Biochemist: What are the two sequences?

Structural biologist: The target is phosphoribosyl-ATP pyrophosphatase from Chloroflexales: MHQRNQQRVQSNVADQDQQAPPSYTAKLLAGGVDRIAKKVGEEAAEVIIAAKNRNSDELVYEVADLIYHTLVLLEDQQIALESVWKELERRASHTP

The starting design is a 75-residue minibinder: SNWWSLSPDQQARVLAIGRRFMSQLETASQDVFRRARAAGDDDAENARLERLLKRKIAVWLKRAMREIREVAAEN

Biochemist: And the site?

Structural biologist: It is mostly helical, with nonpolar and aromatic target residues such as Ile67, Tyr68, Leu71, Leu81 and Trp85, and the acidic Asp65 and Glu75 nearby. Two binder helices lie against it. Every structure and binding effect here is inferred by computation, not observed. Each step is compared with the reference, the best design up to that point.

Biochemist: What does F33D do to the binder?

Structural biologist: It is predicted to bind far more weakly, with no reliable placement on the target. Phe33, on the binder's first helix, rests against the target's Thr25, Leu71, Val72 and Glu75. Aspartate probably fails to cover that largely nonpolar patch, and brings negative charge toward Glu75.

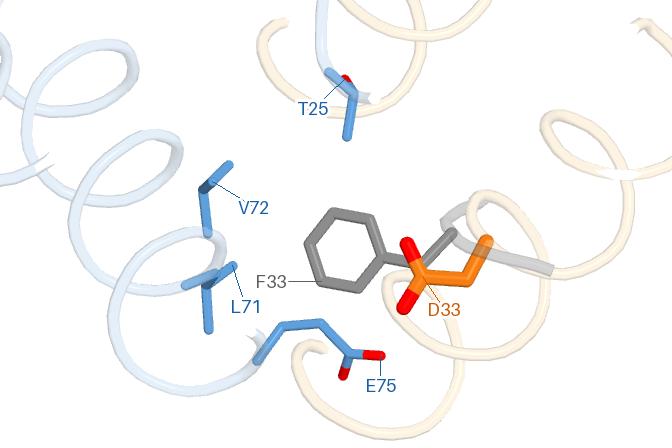
F33D overlaid on the earlier pose near target Thr25, Leu71, Val72 and Glu75, with the old side chain gray, the new one orange and target residues blue. The close-ups each come from a single predicted structure, whose polar contacts are dashed; the text goes by what most predictions agree on, which may be fewer bonds.

Biochemist: And D43M?

Structural biologist: Predicted binding is reduced, and the docking becomes uncertain. Asp43, on the binder's second helix, only grazes the target's Pro21 and Tyr24, so its contacts offer little explanation.

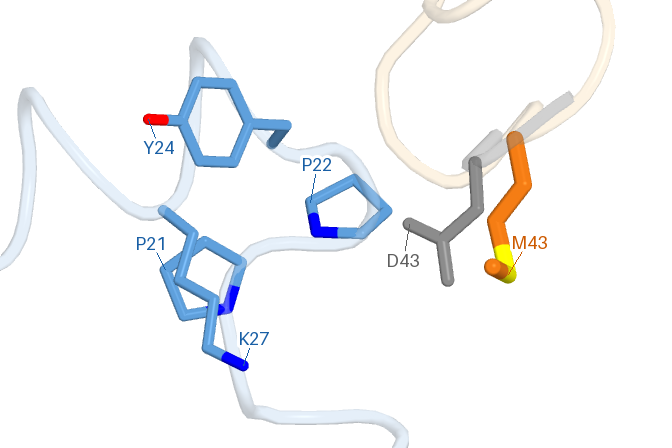
D43M with target Pro21, Pro22, Tyr24 and Lys27.

Biochemist: How does M22F fare?

Structural biologist: It is predicted to be helpful and becomes the reference. Met22, on the binder's first helix, touches the target's Leu81 and Trp85; phenylalanine keeps those and reaches Val84 and Leu88. A broad, rigid ring seems to fill this hydrophobic patch better than a slender, flexible chain.

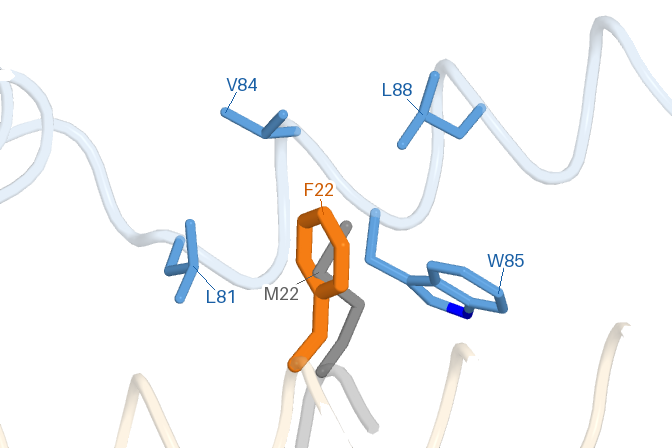
M22F with target Leu81, Val84, Trp85 and Leu88.

Biochemist: What about L15R+E26Y+L61W?

Structural biologist: Predicted binding is sharply reduced, and no trustworthy complex emerges. In the reference, binder Leu15 meets target Trp85, binder Glu26 meets target Leu81, and binder Leu61 meets target Val63. Tyrosine removes a negative charge near the target's Glu82, but new charge at 15 or bulk at 26 or 61 could outweigh that. The effects cannot be separated.

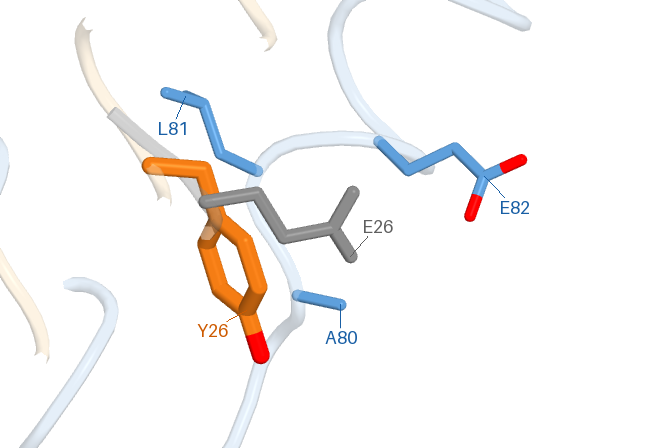
E26Y with target Ala80, Leu81 and Glu82.

Biochemist: What happens with I57A?

Structural biologist: It is predicted to be very harmful. Ile57, on the binder's second helix, nestles among the target's Ala64, Ile67 and Tyr68, whereas alanine just brushes Ala64. The binder shifts, and its Asp43 and Asn46 lose the target's Tyr24. The isoleucine's bulk probably helps seat the whole helix.

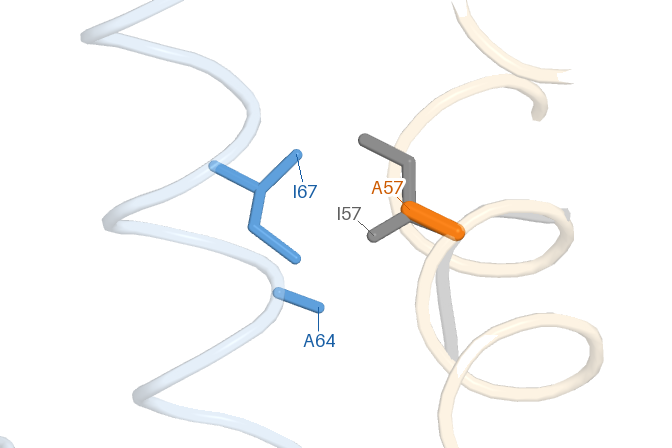
I57A with target Ala64 and Ile67, the old binder overlaid on the new pose.

Biochemist: And F21R+F22Y+E50H?

Structural biologist: That variant is predicted to bind much more weakly and cannot be docked with confidence. Binder Phe21 lightly touches target Ile67, and binder Glu50 lies against target Ser23 and Tyr68. Arginine brings charge toward a nonpolar surface, and tyrosine adds a hydroxyl at the hydrophobic patch under position 22. Either could be costly, as could the histidine.

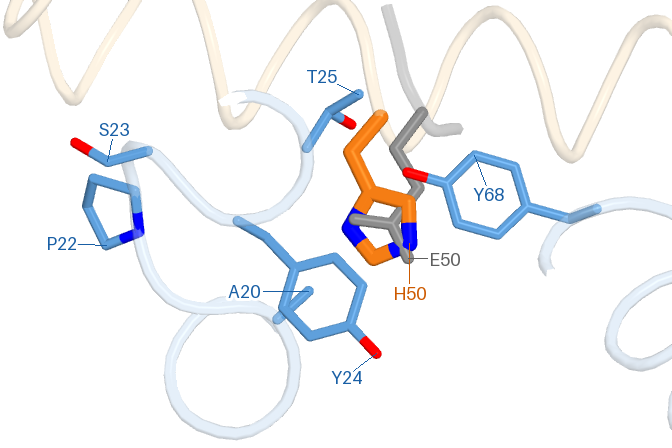
E50H with target Ser23, Tyr24, Thr25 and Tyr68.

Biochemist: What does G18W do?

Structural biologist: Predicted binding is essentially unchanged, so the reference stays. Gly18, on the binder's first helix, hardly reaches the target's Trp85, while tryptophan lies against it. However, binder Leu15 loses Trp85, binder Arg19 loses its salt bridge to target Glu82, and binder Phe22 loses target Val84. The large ring appears to gain contact at its neighbours' expense.

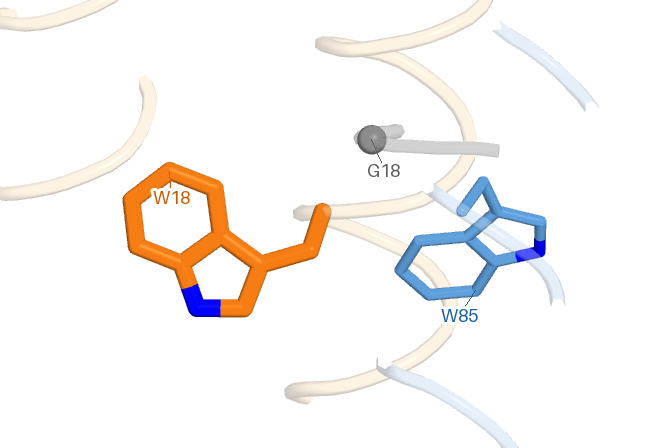
G18W with target Trp85.

Biochemist: How about L25F?

Structural biologist: Predicted binding is greatly reduced, leaving no dependable pose. Leu25, on the binder's first helix, fits against the target's Ile67 and Leu81. Phenylalanine is also hydrophobic, so the likely problem is shape: this space may not admit a wide, flat ring.

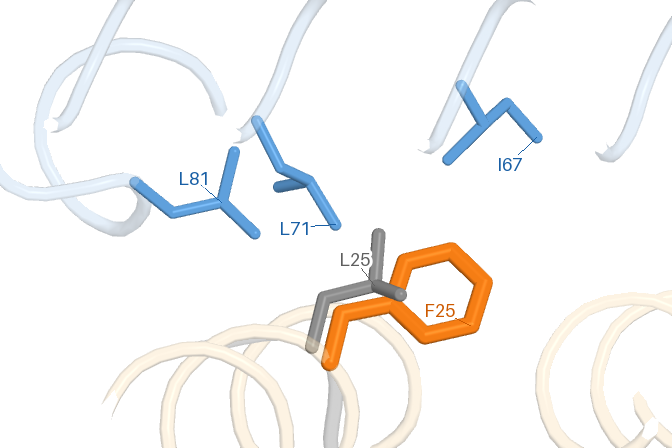
L25F with target Ile67, Leu71 and Leu81.

Biochemist: And K62L?

Structural biologist: It is predicted to be strongly harmful. Lys62, on the binder's second helix, touches the target's Val60 and forms a salt bridge with its Asp57. Leucine keeps only the Val60 contact, and binder Glu50 also loses target Ser23. Removing a positive charge near that aspartate may contribute.

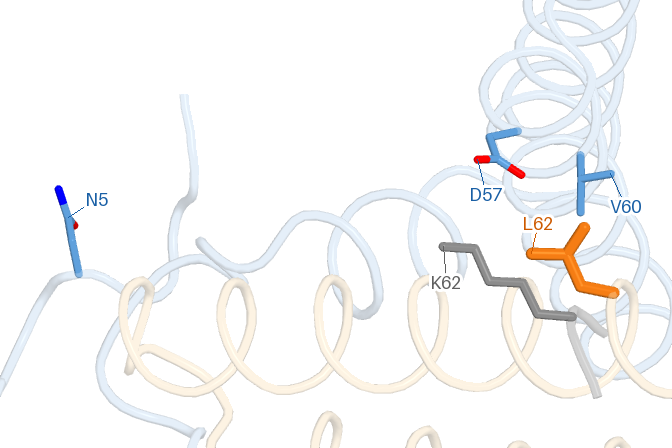
K62L with target Asp57 and Val60.

Biochemist: What comes of E26R+E50H+I57R?

Structural biologist: It is predicted to bind far more weakly, without a credible placement. Arginine at binder position 26 might suit the target's Glu82, but at 57 it puts a charge where isoleucine meets the target's Ala64, Ile67 and Tyr68. I suspect that mutation, although Glu50 is replaced too and nothing isolates it.

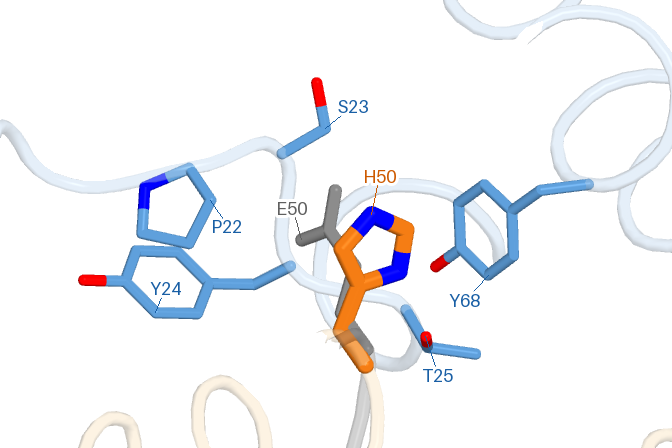
E50H overlaid on the earlier pose near target Ser23, Tyr24, Thr25 and Tyr68.

Biochemist: And F22M+A44E+V59P?

Structural biologist: Predicted binding is heavily reduced. Returning to methionine gives up the target's Val84 and Leu88. Binder positions 44 and 59 make no lasting target contact before or after, but proline lacks a backbone amide hydrogen and could distort the second helix. That would fit binder Asp43 and Asn46 losing target Tyr24, without proving the cause.

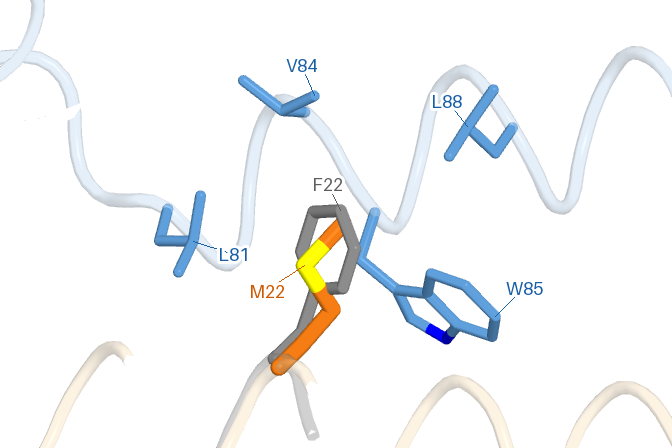
F22M with target Leu81, Val84, Trp85 and Leu88.

Biochemist: What about L15V+R19Y+R51F?

Structural biologist: Together they are predicted to be harmful. The binder's new Val15 and Tyr19 still touch the target's Trp85, and position 51 stays clear of the target. Replacing Arg19 relieves a like-charge approach to target Lys86 but sacrifices the salt bridge with Glu82, which may account for part of the decline.

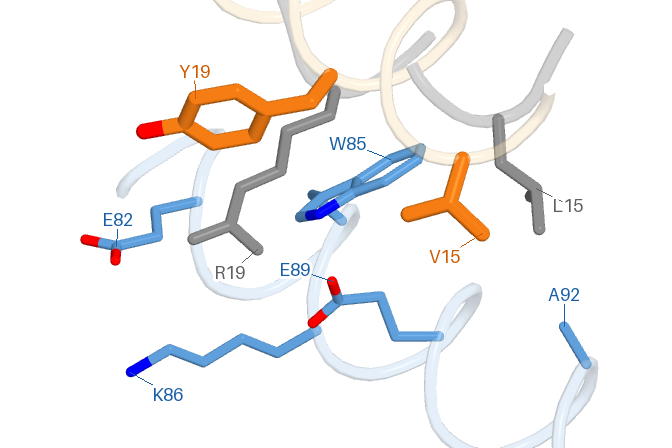
R19Y and L15V with target Glu82, Trp85, Lys86, Glu89 and Ala92.

Biochemist: How does R37L compare?

Structural biologist: It is predicted to bind more weakly. Arg37, on the binder's first helix, lies along the target's Glu75 and pairs with its charge. Leucine touches the target's Ala26 instead, and contacts around target Tyr24 rearrange. The nonpolar contact apparently does not repay the lost salt bridge.

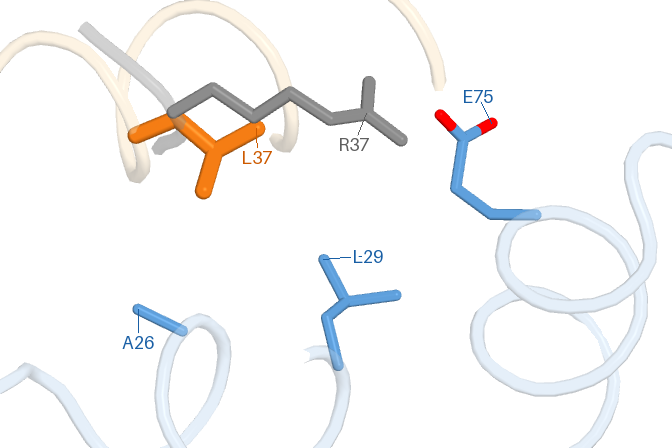
R37L with target Ala26, Leu29 and Glu75.

Biochemist: And G18I+A44E+K54R?

Structural biologist: Predicted binding is improved, making this the reference. Binder Ile18 meets target Trp85 and, unlike tryptophan, lets its neighbours keep their hold. Binder Glu44 reaches target Ala20, while binder Arg54 preserves lysine's salt bridge to target Asp65 and contact with Tyr68. The binder's Leu15, Phe21 and Leu25 also gain contact with the target's Ala92, Ile67 and Leu71, respectively, though some contacts with Tyr24 and Lys27 go. The credit belongs to the combination.

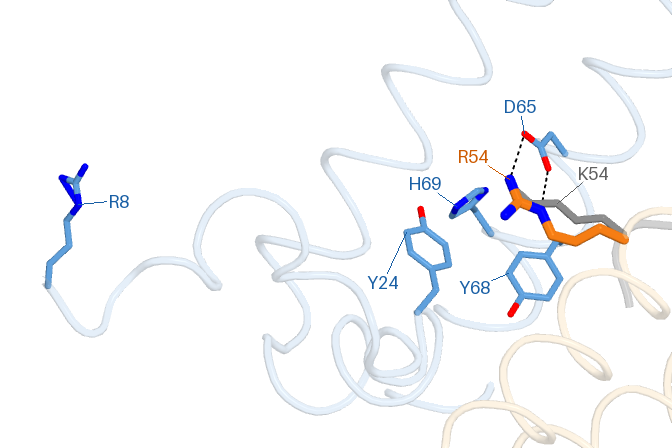
K54R with target Tyr24, Asp65, Tyr68 and His69.

Biochemist: What does L53V do?

Structural biologist: It is predicted to bind much more tightly and takes over as the reference. Leu53, on the binder's second helix, presses against the target's Tyr68, whereas valine only skims it. Less contact does not itself explain the gain; perhaps the shorter side chain relieves crowding around the ring.

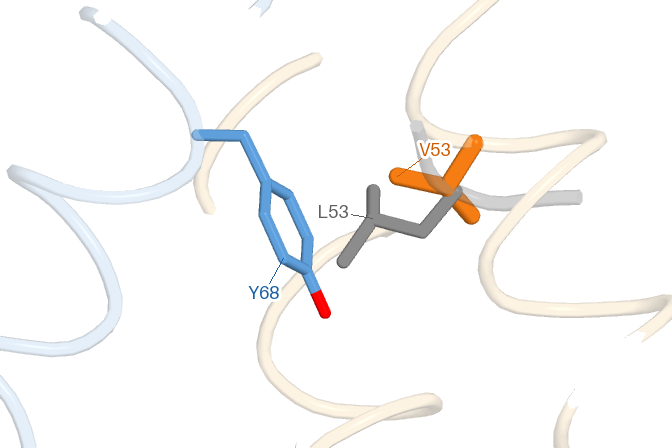
L53V with target Tyr68.

Biochemist: How about F22M+Q30R+E50V?

Structural biologist: The combination is predicted to be very harmful. This time methionine retains all of phenylalanine's target partners. Binder Gln30's hydrogen bond to target Glu75 disappears, and arginine finds no steady replacement. Binder Glu50, which in the reference touches target Tyr24 and hydrogen-bonds to Thr25, backbone included, becomes a valine against Tyr68. The lost hydrogen bonds are plausible causes, though untested separately.

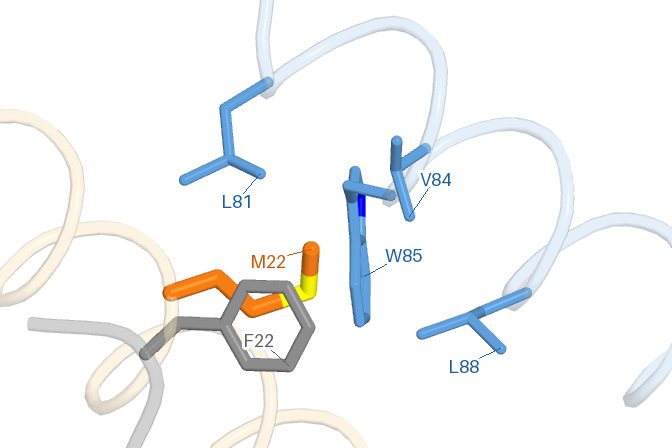
F22M with target Leu81, Val84, Trp85 and Leu88.

Biochemist: And S29Q+D42E+R54F?

Structural biologist: Predicted binding is reduced by a wide margin. Binder Phe54 spreads over the target's Tyr61, Ala64, Asp65 and Tyr68, but cannot form arginine's salt bridge with Asp65. Binder Gln29 makes only glancing contacts around target Leu71, neighbouring Gln30 loses its hydrogen bond, and loop position 42 stays off the target. The added surface seems not to offset the polar losses.

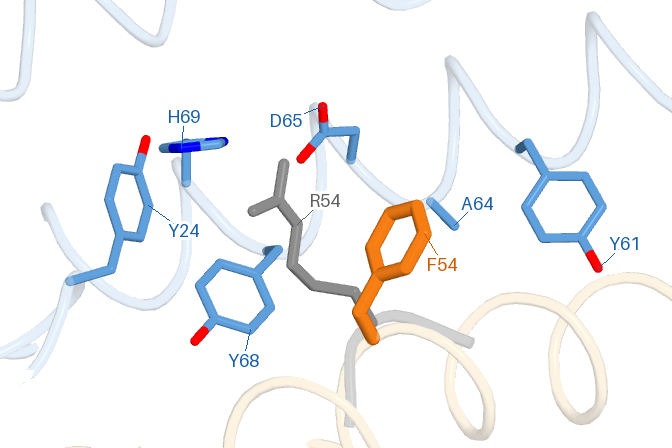
R54F with target Tyr61, Ala64, Asp65 and Tyr68.

Biochemist: What happens with L15Y?

Structural biologist: It is predicted to bind far more weakly. Leu15, on the binder's first helix, touches the target's Trp85 and Ala92; tyrosine keeps only Ala92, suggesting a poor fit beside Trp85. Binder Glu26 also approaches the like-charged target Glu82. Binder Lys62's salt bridge to target Asp57, absent from the reference, returns here as in the previous two steps, so it cannot alone secure good predicted binding.

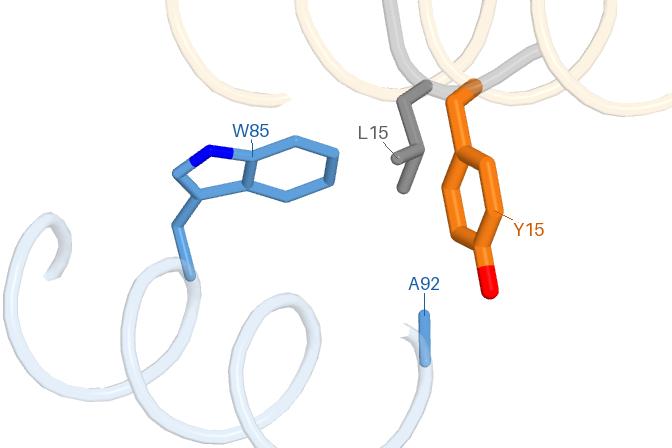
L15Y with target Trp85 and Ala92.

Biochemist: Which design is best overall?

Structural biologist: The one carrying G18I+M22F+A44E+L53V+K54R. It has a confidently modelled interface and is predicted to bind far more tightly than the start.

Its sequence is: SNWWSLSPDQQARVLAIIRRFFSQLETASQDVFRRARAAGDDDEENARLERLVRRKIAVWLKRAMREIREVAAEN

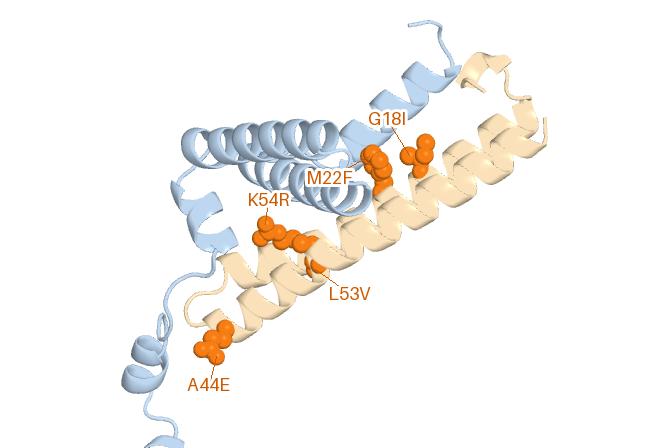
The final complex, with the target pale blue, the binder pale orange and side chains that differ from the start as orange spheres.

Biochemist: So what does this target want from a binder?

Structural biologist: The predictions favor hydrophobic side chains sized for each spot. On the binder's first helix, that means Phe22 over the target's Leu81, Val84, Trp85 and Leu88, Phe33 by its Leu71 and Val72, Leu25 against its Ile67, and Leu15 beside its Trp85. On the second, it means Ile57 among the target's Ala64, Ile67 and Tyr68, with a small valine at 53.

Around that core, they favor binder Arg37 opposite target Glu75, and keeping Lys62. Support for binder Ile18, Arg19, Gln30, Glu50 and Arg54 comes only from combined mutations, but the last four supply polar partners for the target's Glu82, Glu75, Thr25 and Asp65, respectively. The binder's Trp3, Trp4 and Leu61 also contact the target, though none is tested alone.

The predictions argue against aspartate at 33, shrinking 57 to alanine, aromatic rings at 15 or 25, trading charged partners for hydrophobic ones and, more tentatively, proline within a helix. Fit appears to matter more than sheer amount of contact.